A glutamate on a loop of the DUF3885 domain-containing protein from Bacillales touches two helices of the starting binder, a 64-residue miniprotein. Around this glutamate, the target offers a mix of charged, aromatic and aliphatic side chains.

Target sequence: MQLHDYLNNKFPNLKLRPSLFYNWDFGIRFELGNPDEENIGSYMERVYFRAITLFNALHSIRDEIFVVANVHHAGEGNILKRRKVKIFNHHIKSKDILYRLQHQIIPYVFEDVYDIYDIETHRYLLKCKVQDVKYIHLIKAICNREMDIRPKIFHDVFFINLSKDTIFHIYDDRGCDIIASNKESIRPLYELYNDWVLEYDKEAIDKLFQ

Starting binder: MSLLKLKKIFYERAFEQFRGKDFSREDVKKFIEENSELVSQLKKYGLGEGFLRRLLYRKFFPSV

Co-folded model of the target and the binder:
């Protein structure tokens, strides 16, 4: 099953880009980092703990997923700057699975927001099982994006769960979006981790689950 | 000043200007220019101007 067909069926009219929460009816936005924490070690400890906890609550090790990375390339000079995306080489356990990596070149995913026509989105996607991914290491690298901590991943990475029809996206160390085709599949998460719901969006999220 | 404090200040200023409001690409450019000293400090931690512009769009531009 191809990503395009899956999204059209389960997430009609969704653009796979940030912000998932504001562009889909059934979603939760969770707070990761403590905005009042001043110690970088303690700050990141909560970021990692919450992100991994939420991932584990959504995913079973045998679940089939897409791991998707959007990599934006600017300008006509890209001909000579072809670069491999190291995300998959570093975070997929078996090299045999990497042969399934697909690469698509599409219009810049924010083209409708910005009038910029010389940017292309290189979308890399891998269909695999959760157990095939070093997801704890990958999640930590994603969380490090805006920190002076290595390793880090600058690109948007989406975990699309084909078994549960959810999409998980950490947009930075401060928070993550979790969307679902059916709100009932994420209601248990809303209930169990209610204290982690981002305060700014809590009223809207509470209304969703009334 | 630590990265955590720099980011907190950056987001607080960005929230004041952009949260819940329509804004243009020019508004984001002006915001970066008006906060050049803070942006310069964030750049030392690897958060360059291009990255900060994309970050503002990720956090404050829900699709309309």
């Amino acid at each position: 099953m191809q990503l395009h067909d899956y999204l059209n069926n389960k997430f009609p009219n969704l653009k796979l880009r940030p912000s998932l929460f504001y562009n889909w009816d059934f979603g939760i936005r969770f707070e990761l980092g403590n905005p009042d924490e001043e110690n970088i070690g303690s700050y990141m400890e909560r970021v990692y703990f919450r992100a991994i906890t939420l991932f584990n609550a959504l995913h079973s090790i045998r679940d089939e997923i897409f791991v998707v990375a959007n990599v934006h390339h600017a300008g006509e000079g890209n001909i000579l700057k072809r670069r491999k995306v190291k995300i998959f080489n570093h975070h997929i356990k078996s090299k045999d699975i990497l042969y399934r990596l697909q690469h698509q070149i599409i219009p810049y995913v924010f083209e409708d927001v910005y009038d910029i026509y010389d940017i292309e989105t290189h979308r890399y996607l891998l269909k695999c099982k959760v157990q095939d991914v070093k997801y704890i290491h990958l999640i930590k690298a994603i969380c490090n994006r805006e920190m002076d901590i290595r390793p880090k991943i600058f690109h948007d990475v989406f975990f699309i769960n084909l078994s549960k029809d959810t999409i998980f996206h950490i947009y930075d160390d401060r928070g993550c979006d979790i969307i679902a085709s059916n709100k009932e599949s994420i209601r248990p998460l809303y209930e169990l981790y209610n204290d982690w719901v981002l305060e700014y969006d809590k009223e809207a999220i509470d209304k969703l689950f009334q | 000043m630590s990265l955590l404090k720099l980011k907190k200040i950056f987001y607080e200023r960005a929230f004041e200007q952009f949260r819940g409001k329509d804004f243009s690409r020019e508004d984001v450019k002006k915001f970066i220019e008006e906060n050049s000293e803070l942006v310069s400090q964030l750049k030392k931690y690897g958060l360059g101007e291009g990255f900060l512009r994309r970050l503002l769009y990720r956090k404050f531009f829900p699709s309309v």

All structures and binding outcomes here are computational estimates, and none has been measured.

The glutamate is target E146, met by binder K7 and Y11 on helix 1, L47 in a loop and L55 on helix 3. Each mutant is made from, and compared with, the baseline, meaning the best design so far.

Q: What do L4->K, G46->I and R58->Y do to the starting binder?

A: They are predicted to weaken binding. In the baseline, L4 on helix 1 nestles among target E38, I40, Y43 and M147, R58 on helix 3 forms a salt bridge with target D156, and loop residue G46 has no lasting contact. The mutant cannot be placed reliably, so lost hydrophobic packing and a lost charge pair are only plausible causes.

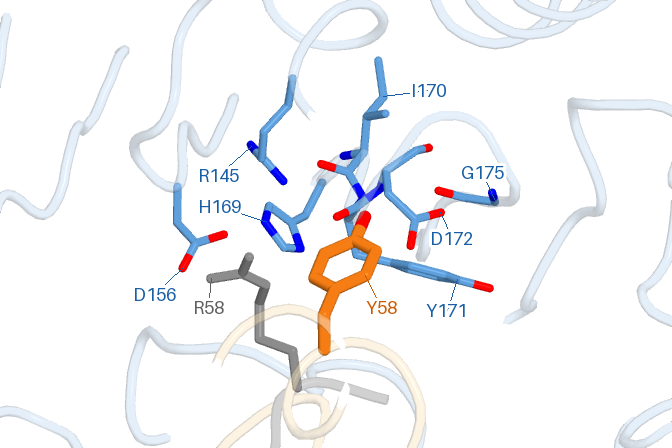
R58->Y laid onto the earlier pose, with the old side chain gray, the new one orange and target residues, including R145, D156 and Y171, blue. The close-ups each come from a single predicted structure, whose polar contacts are dashed; the text counts only contacts that most of the models share.

Q: How do R25->Q and P62->A fare?

A: This mutant is expected to be a stronger binder and becomes the baseline. R25 on helix 2 rests against target I116, whereas Q25 only grazes target Y114, D115 and I116. In the binder's tail, position 62 trades a faint contact with target N23 for faint ones with P18, S19 and F110. These contacts do not explain the gain.

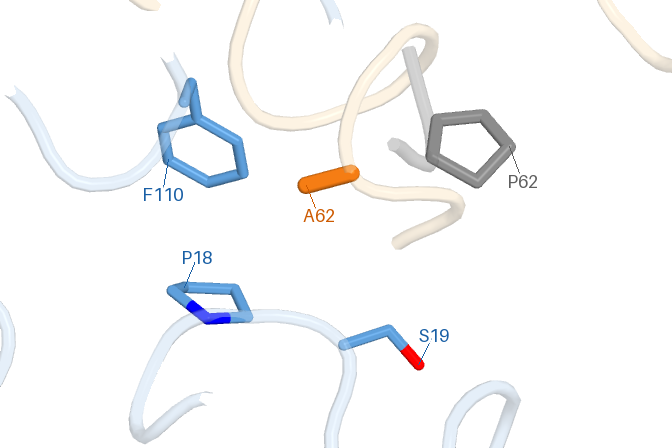
P62->A near target P18, S19 and F110, with the old binder laid onto the new pose.

Q: What about R19->F, in the loop after helix 1?

A: The substitution is predicted to be neutral and is not kept. R19 already lies against target Y200. The phenylalanine retains that contact and adds target Y22, but binder L47 and Y57 lose contacts elsewhere, which may offset the extra aromatic packing.

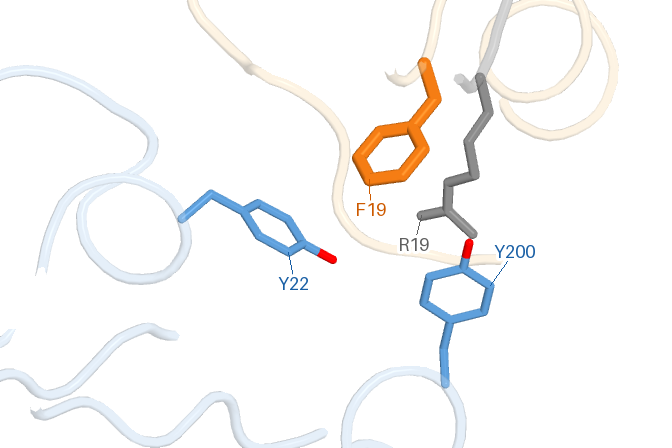
R19->F beside target Y22 and Y200.

Q: What follows from combining R19->A, Y57->V and K59->E?

A: The combination is predicted to strengthen binding greatly, and all three carry forward. On helix 3, K59 pairs with target D172 but sits near the positive R174. E59 reverses this, bridging to target R174 while close to the negative D172. It also contacts target Y171 and makes a backbone hydrogen bond to target R29.

V57 gives up the tyrosine's backbone hydrogen bond to target Y114 but fits against both F110 and Y114, while A19 hardly reaches target Y200. The charge reversal may suit this site, but the pose also shifts, and no single substitution can take the credit.

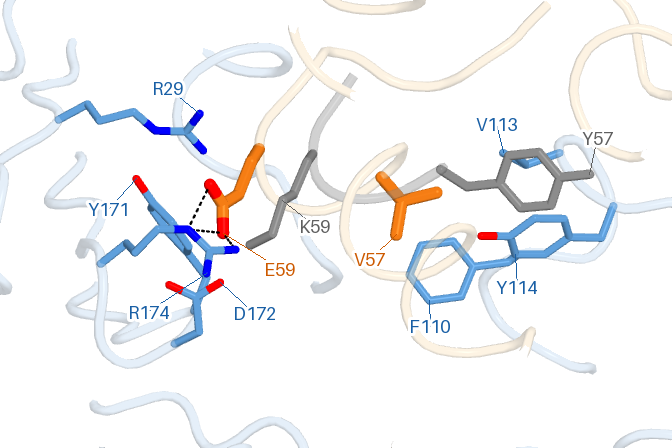
K59->E and Y57->V near target F110, Y114, D172 and R174, with the old binder laid onto the new pose.

Q: How does the design respond to L3->I, K7->E and E59->K?

A: The mutant is far inferior by the score and has no dependable pose. In the baseline, L3 touches target M147 and D148, K7 pairs with target D173, and E59 pairs with target R174. Both charge reversals would put like charges together, a likely source of the loss.

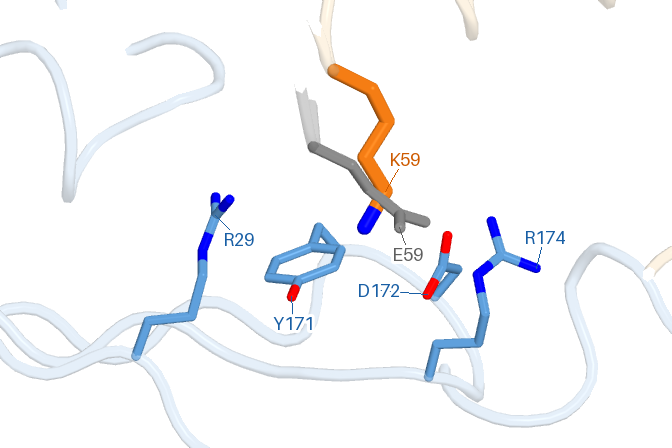
E59->K laid onto the earlier pose, near target R29, Y171, D172 and R174.

Q: What does G20->Y do alone?

A: It is predicted to be strongly deleterious. This loop glycine just brushes target Y200, and the tyrosine mutant cannot be docked with confidence. The ring may lack room, or the loop may need backbone angles that glycine adopts most easily.

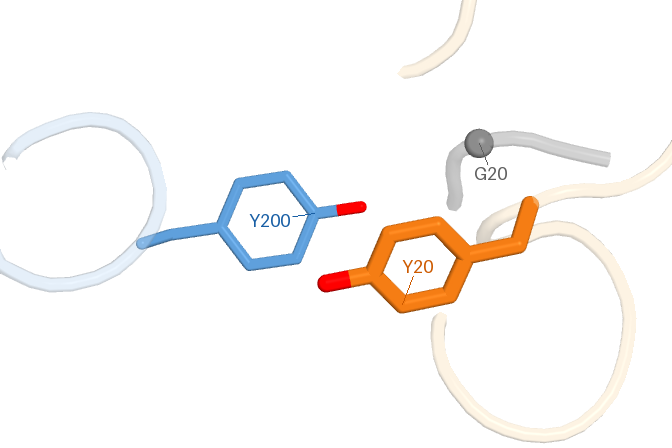
G20->Y near target Y200.

Q: And A19->Y, one position earlier?

A: A much weaker binder is expected. Y19 does gain packing and a hydrogen bond with target Y200, which A19 scarcely touches. However, the pose shifts, and binder K7 and K8 lose hydrogen bonds to the target backbone. Phenylalanine here is neutral on an earlier baseline, so the wider rearrangement seems a better explanation than bulk alone.

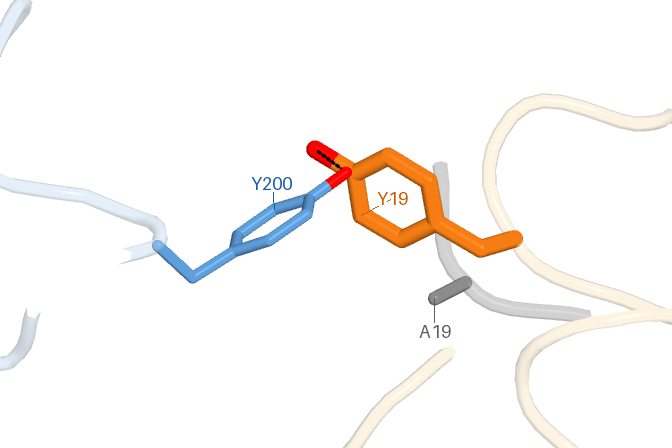
A19->Y beside target Y200.

Q: What comes of K7->R, R58->K and E59->R?

A: Together they are predicted to weaken binding greatly. R7 keeps the salt bridge to target D173. K58 pairs with target D156, where the baseline's R58 pairs with E146, and loses touch with target Y171. R59 replaces attraction to target R174 with a like charge, a plausible cost that this mutant does not isolate.

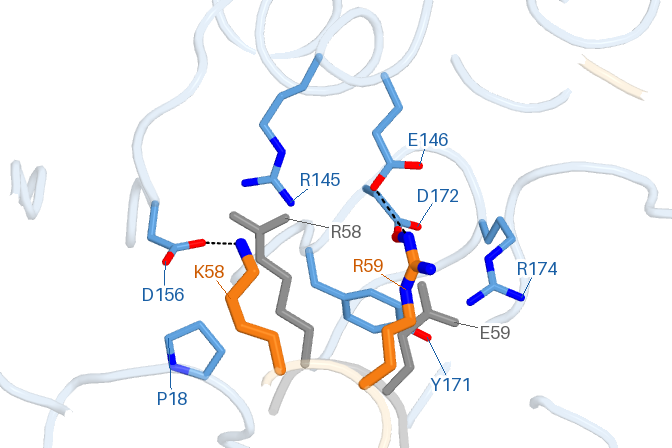
R58->K and E59->R among target E146, D156, Y171 and R174.

Q: Where do Y11->F and Q25->R leave the design?

A: The pair is predicted to be neutral, so the baseline stands. F11 leans on target R174 just as Y11 does, suggesting that the hydroxyl matters little in this pose. R25 replaces a glancing contact with target Y114 by a salt bridge to target D115, without any net benefit.

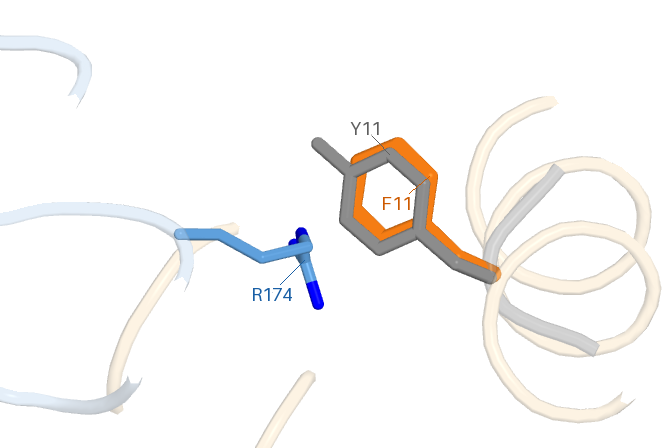
Y11->F beside target R174.

Q: What is the effect of K7->I, Q25->L and R54->V?

A: It is predicted to be highly deleterious, and no trustworthy pose emerges. Baseline Q25 makes little contact, but K7 bridges to target D173 and hydrogen-bonds to the backbone of E146, while R54 on helix 3 bridges to target E146. Hydrocarbon side chains cannot do these jobs, which probably leaves the acidic patch short of partners.

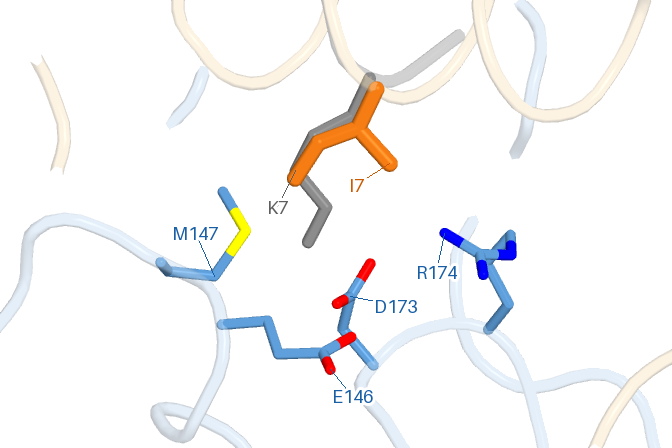
K7->I laid onto the earlier pose, near target E146, M147, D173 and R174.

Q: How do V57->S, R58->K and E59->R, neighbors on helix 3, compare?

A: They are inferior by the score. In a shifted pose, S57 loses most of valine's packing against target F110 and Y114, and K58 holds none of arginine's contacts steadily. R59 lies by target P18, S19 and F110, without the bridge to R174. This stretch appears to lose both hydrophobic fit and charge pairing.

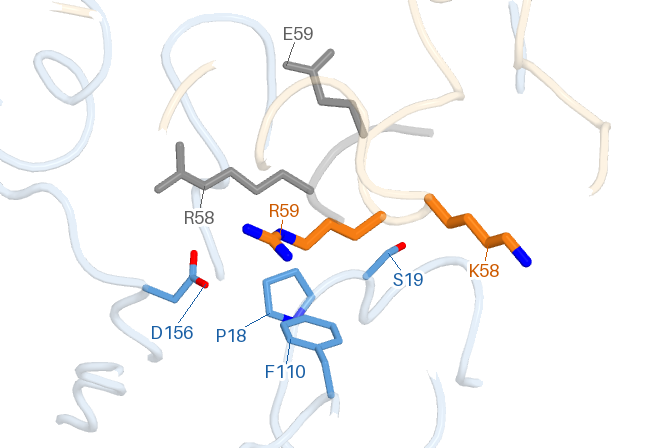
E59->R and R58->K near target P18, S19, F110 and D156, with the old binder laid onto the new pose.

Q: What happens with K7->R, Q25->W and E59->Q?

A: The mutant is expected to be a weaker binder. W25 gains packing against target Y114 and I116. R7 still pairs with target D173 but approaches the positive R174, while Q59 offers that arginine a hydrogen bond in place of a salt bridge. A poorer charge balance may outweigh the new packing.

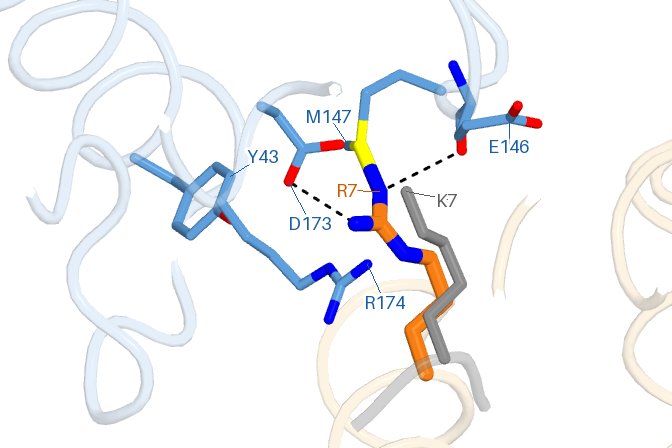
K7->R among target Y43, E146, M147, D173 and R174.

Q: And with K8->M, V57->M and E59->Q?

A: Binding is predicted to weaken sharply, and the pose is uncertain. The substitutions remove the charges that link K8 on helix 1 to target D36 and E59 to target R174. Methionine may also fit target F110 and Y114 less well than V57 does, but these effects cannot be separated.

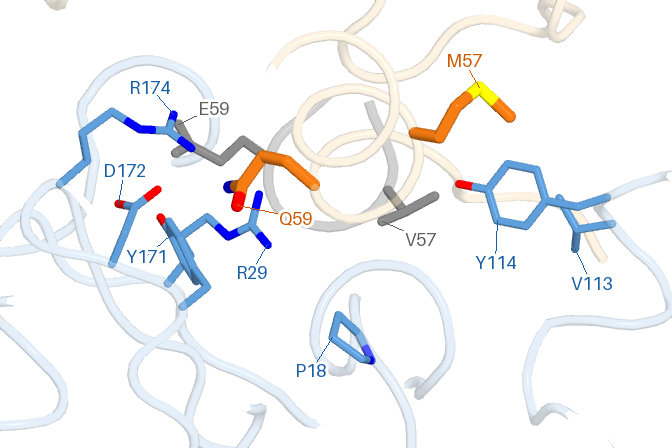
E59->Q and V57->M near target V113, Y114, Y171 and R174.

Q: What does L55->A, on helix 3, do?

A: It is predicted to be highly beneficial and gives the new baseline. L55 only skims target D172 and R174, and A55 only skims target E146. Elsewhere, binder K7 and Y11 settle against target E146 and the backbone of A19 bonds to target Y200, although binder K7 and K8 lose hydrogen bonds. The benefit is probably indirect, with the smaller side chain letting the binder seat better.

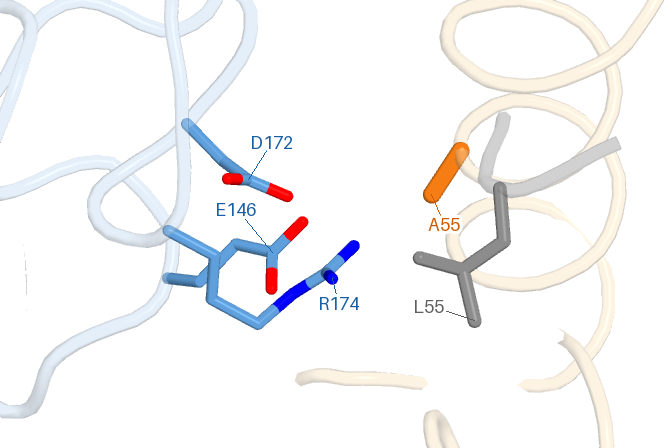
L55->A near target E146, D172 and R174.

Q: How does E59->Y turn out?

A: It is predicted to be neutral, and E59 stays. The tyrosine loses the salt bridge to target R174, but keeps the contacts with target R29 and Y171 and hydrogen-bonds to target D172 and the backbone of G175. These bonds, and relief from a like charge, may compensate, so a negative charge does not seem essential here.

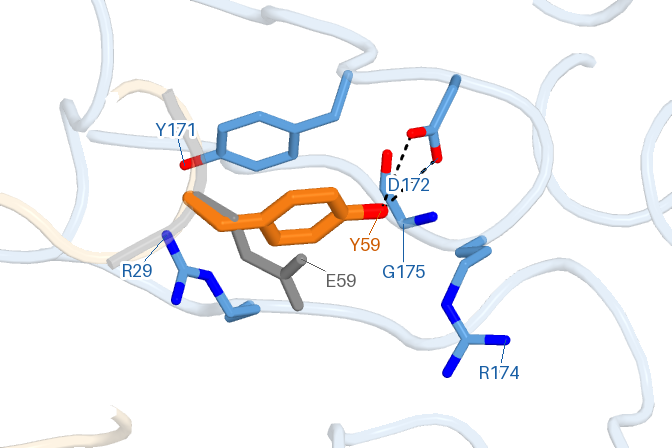
E59->Y among target R29, Y171, D172, R174 and G175.

Q: What results from R58->Y with F60->Q?

A: The mutant is far inferior by the score and is set aside. In this baseline, R58 lies against target P18, H169 and Y171 and pairs with D156, whereas Y58 merely grazes target P18 and S19. Position 60 makes little contact either way. Losing the arginine is the likelier cause, though F60 could also support helix 3.

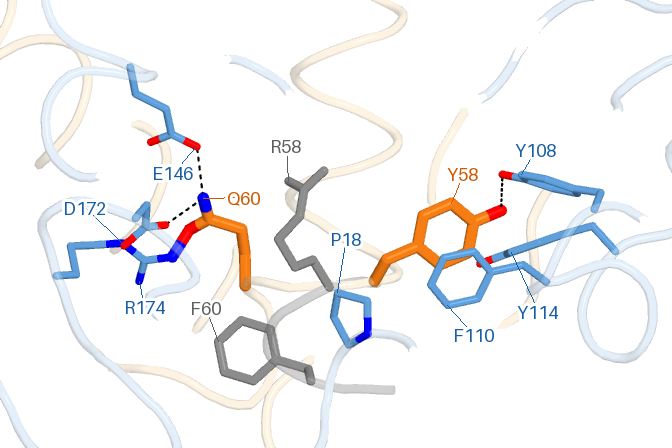
R58->Y and F60->Q near target P18, F110, D172 and R174.

The best design overall carries R19->A, R25->Q, L55->A, Y57->V, K59->E and P62->A. It has a confidently modelled interface and is expected to be a much stronger binder than the start.

Final binder: MSLLKLKKIFYERAFEQFAGKDFSQEDVKKFIEENSELVSQLKKYGLGEGFLRRALVREFFASV

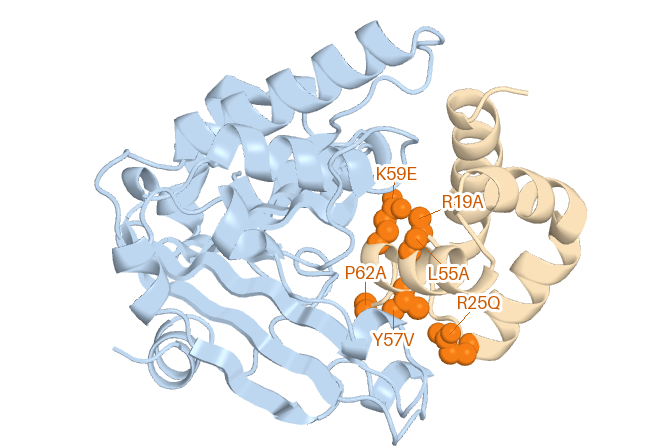
The final complex, with the target pale blue, the binder pale orange and side chains that differ from the start as orange spheres.

Against this target, the predictions favor a helix 1 that combines hydrophobic packing with positive charge. Binder L3 and L4 cover target M147, K7 pairs with target E146 and D173, and K8 pairs with target D36. The rings of binder Y11 and F15 rest on target R174 and Y200, respectively.

On helix 3, they favor a small alanine at 55, a compact hydrophobic valine at 57 facing target F110 and Y114, and arginine at 58 reaching target D156. Position 59 does best with glutamate or tyrosine, which engage target R174 or D172. They disfavor tyrosine at binder loop positions 19 and 20, along with combinations that remove the positive charge at 7 or 8, replace L4 or R58, or return a positive charge to 59.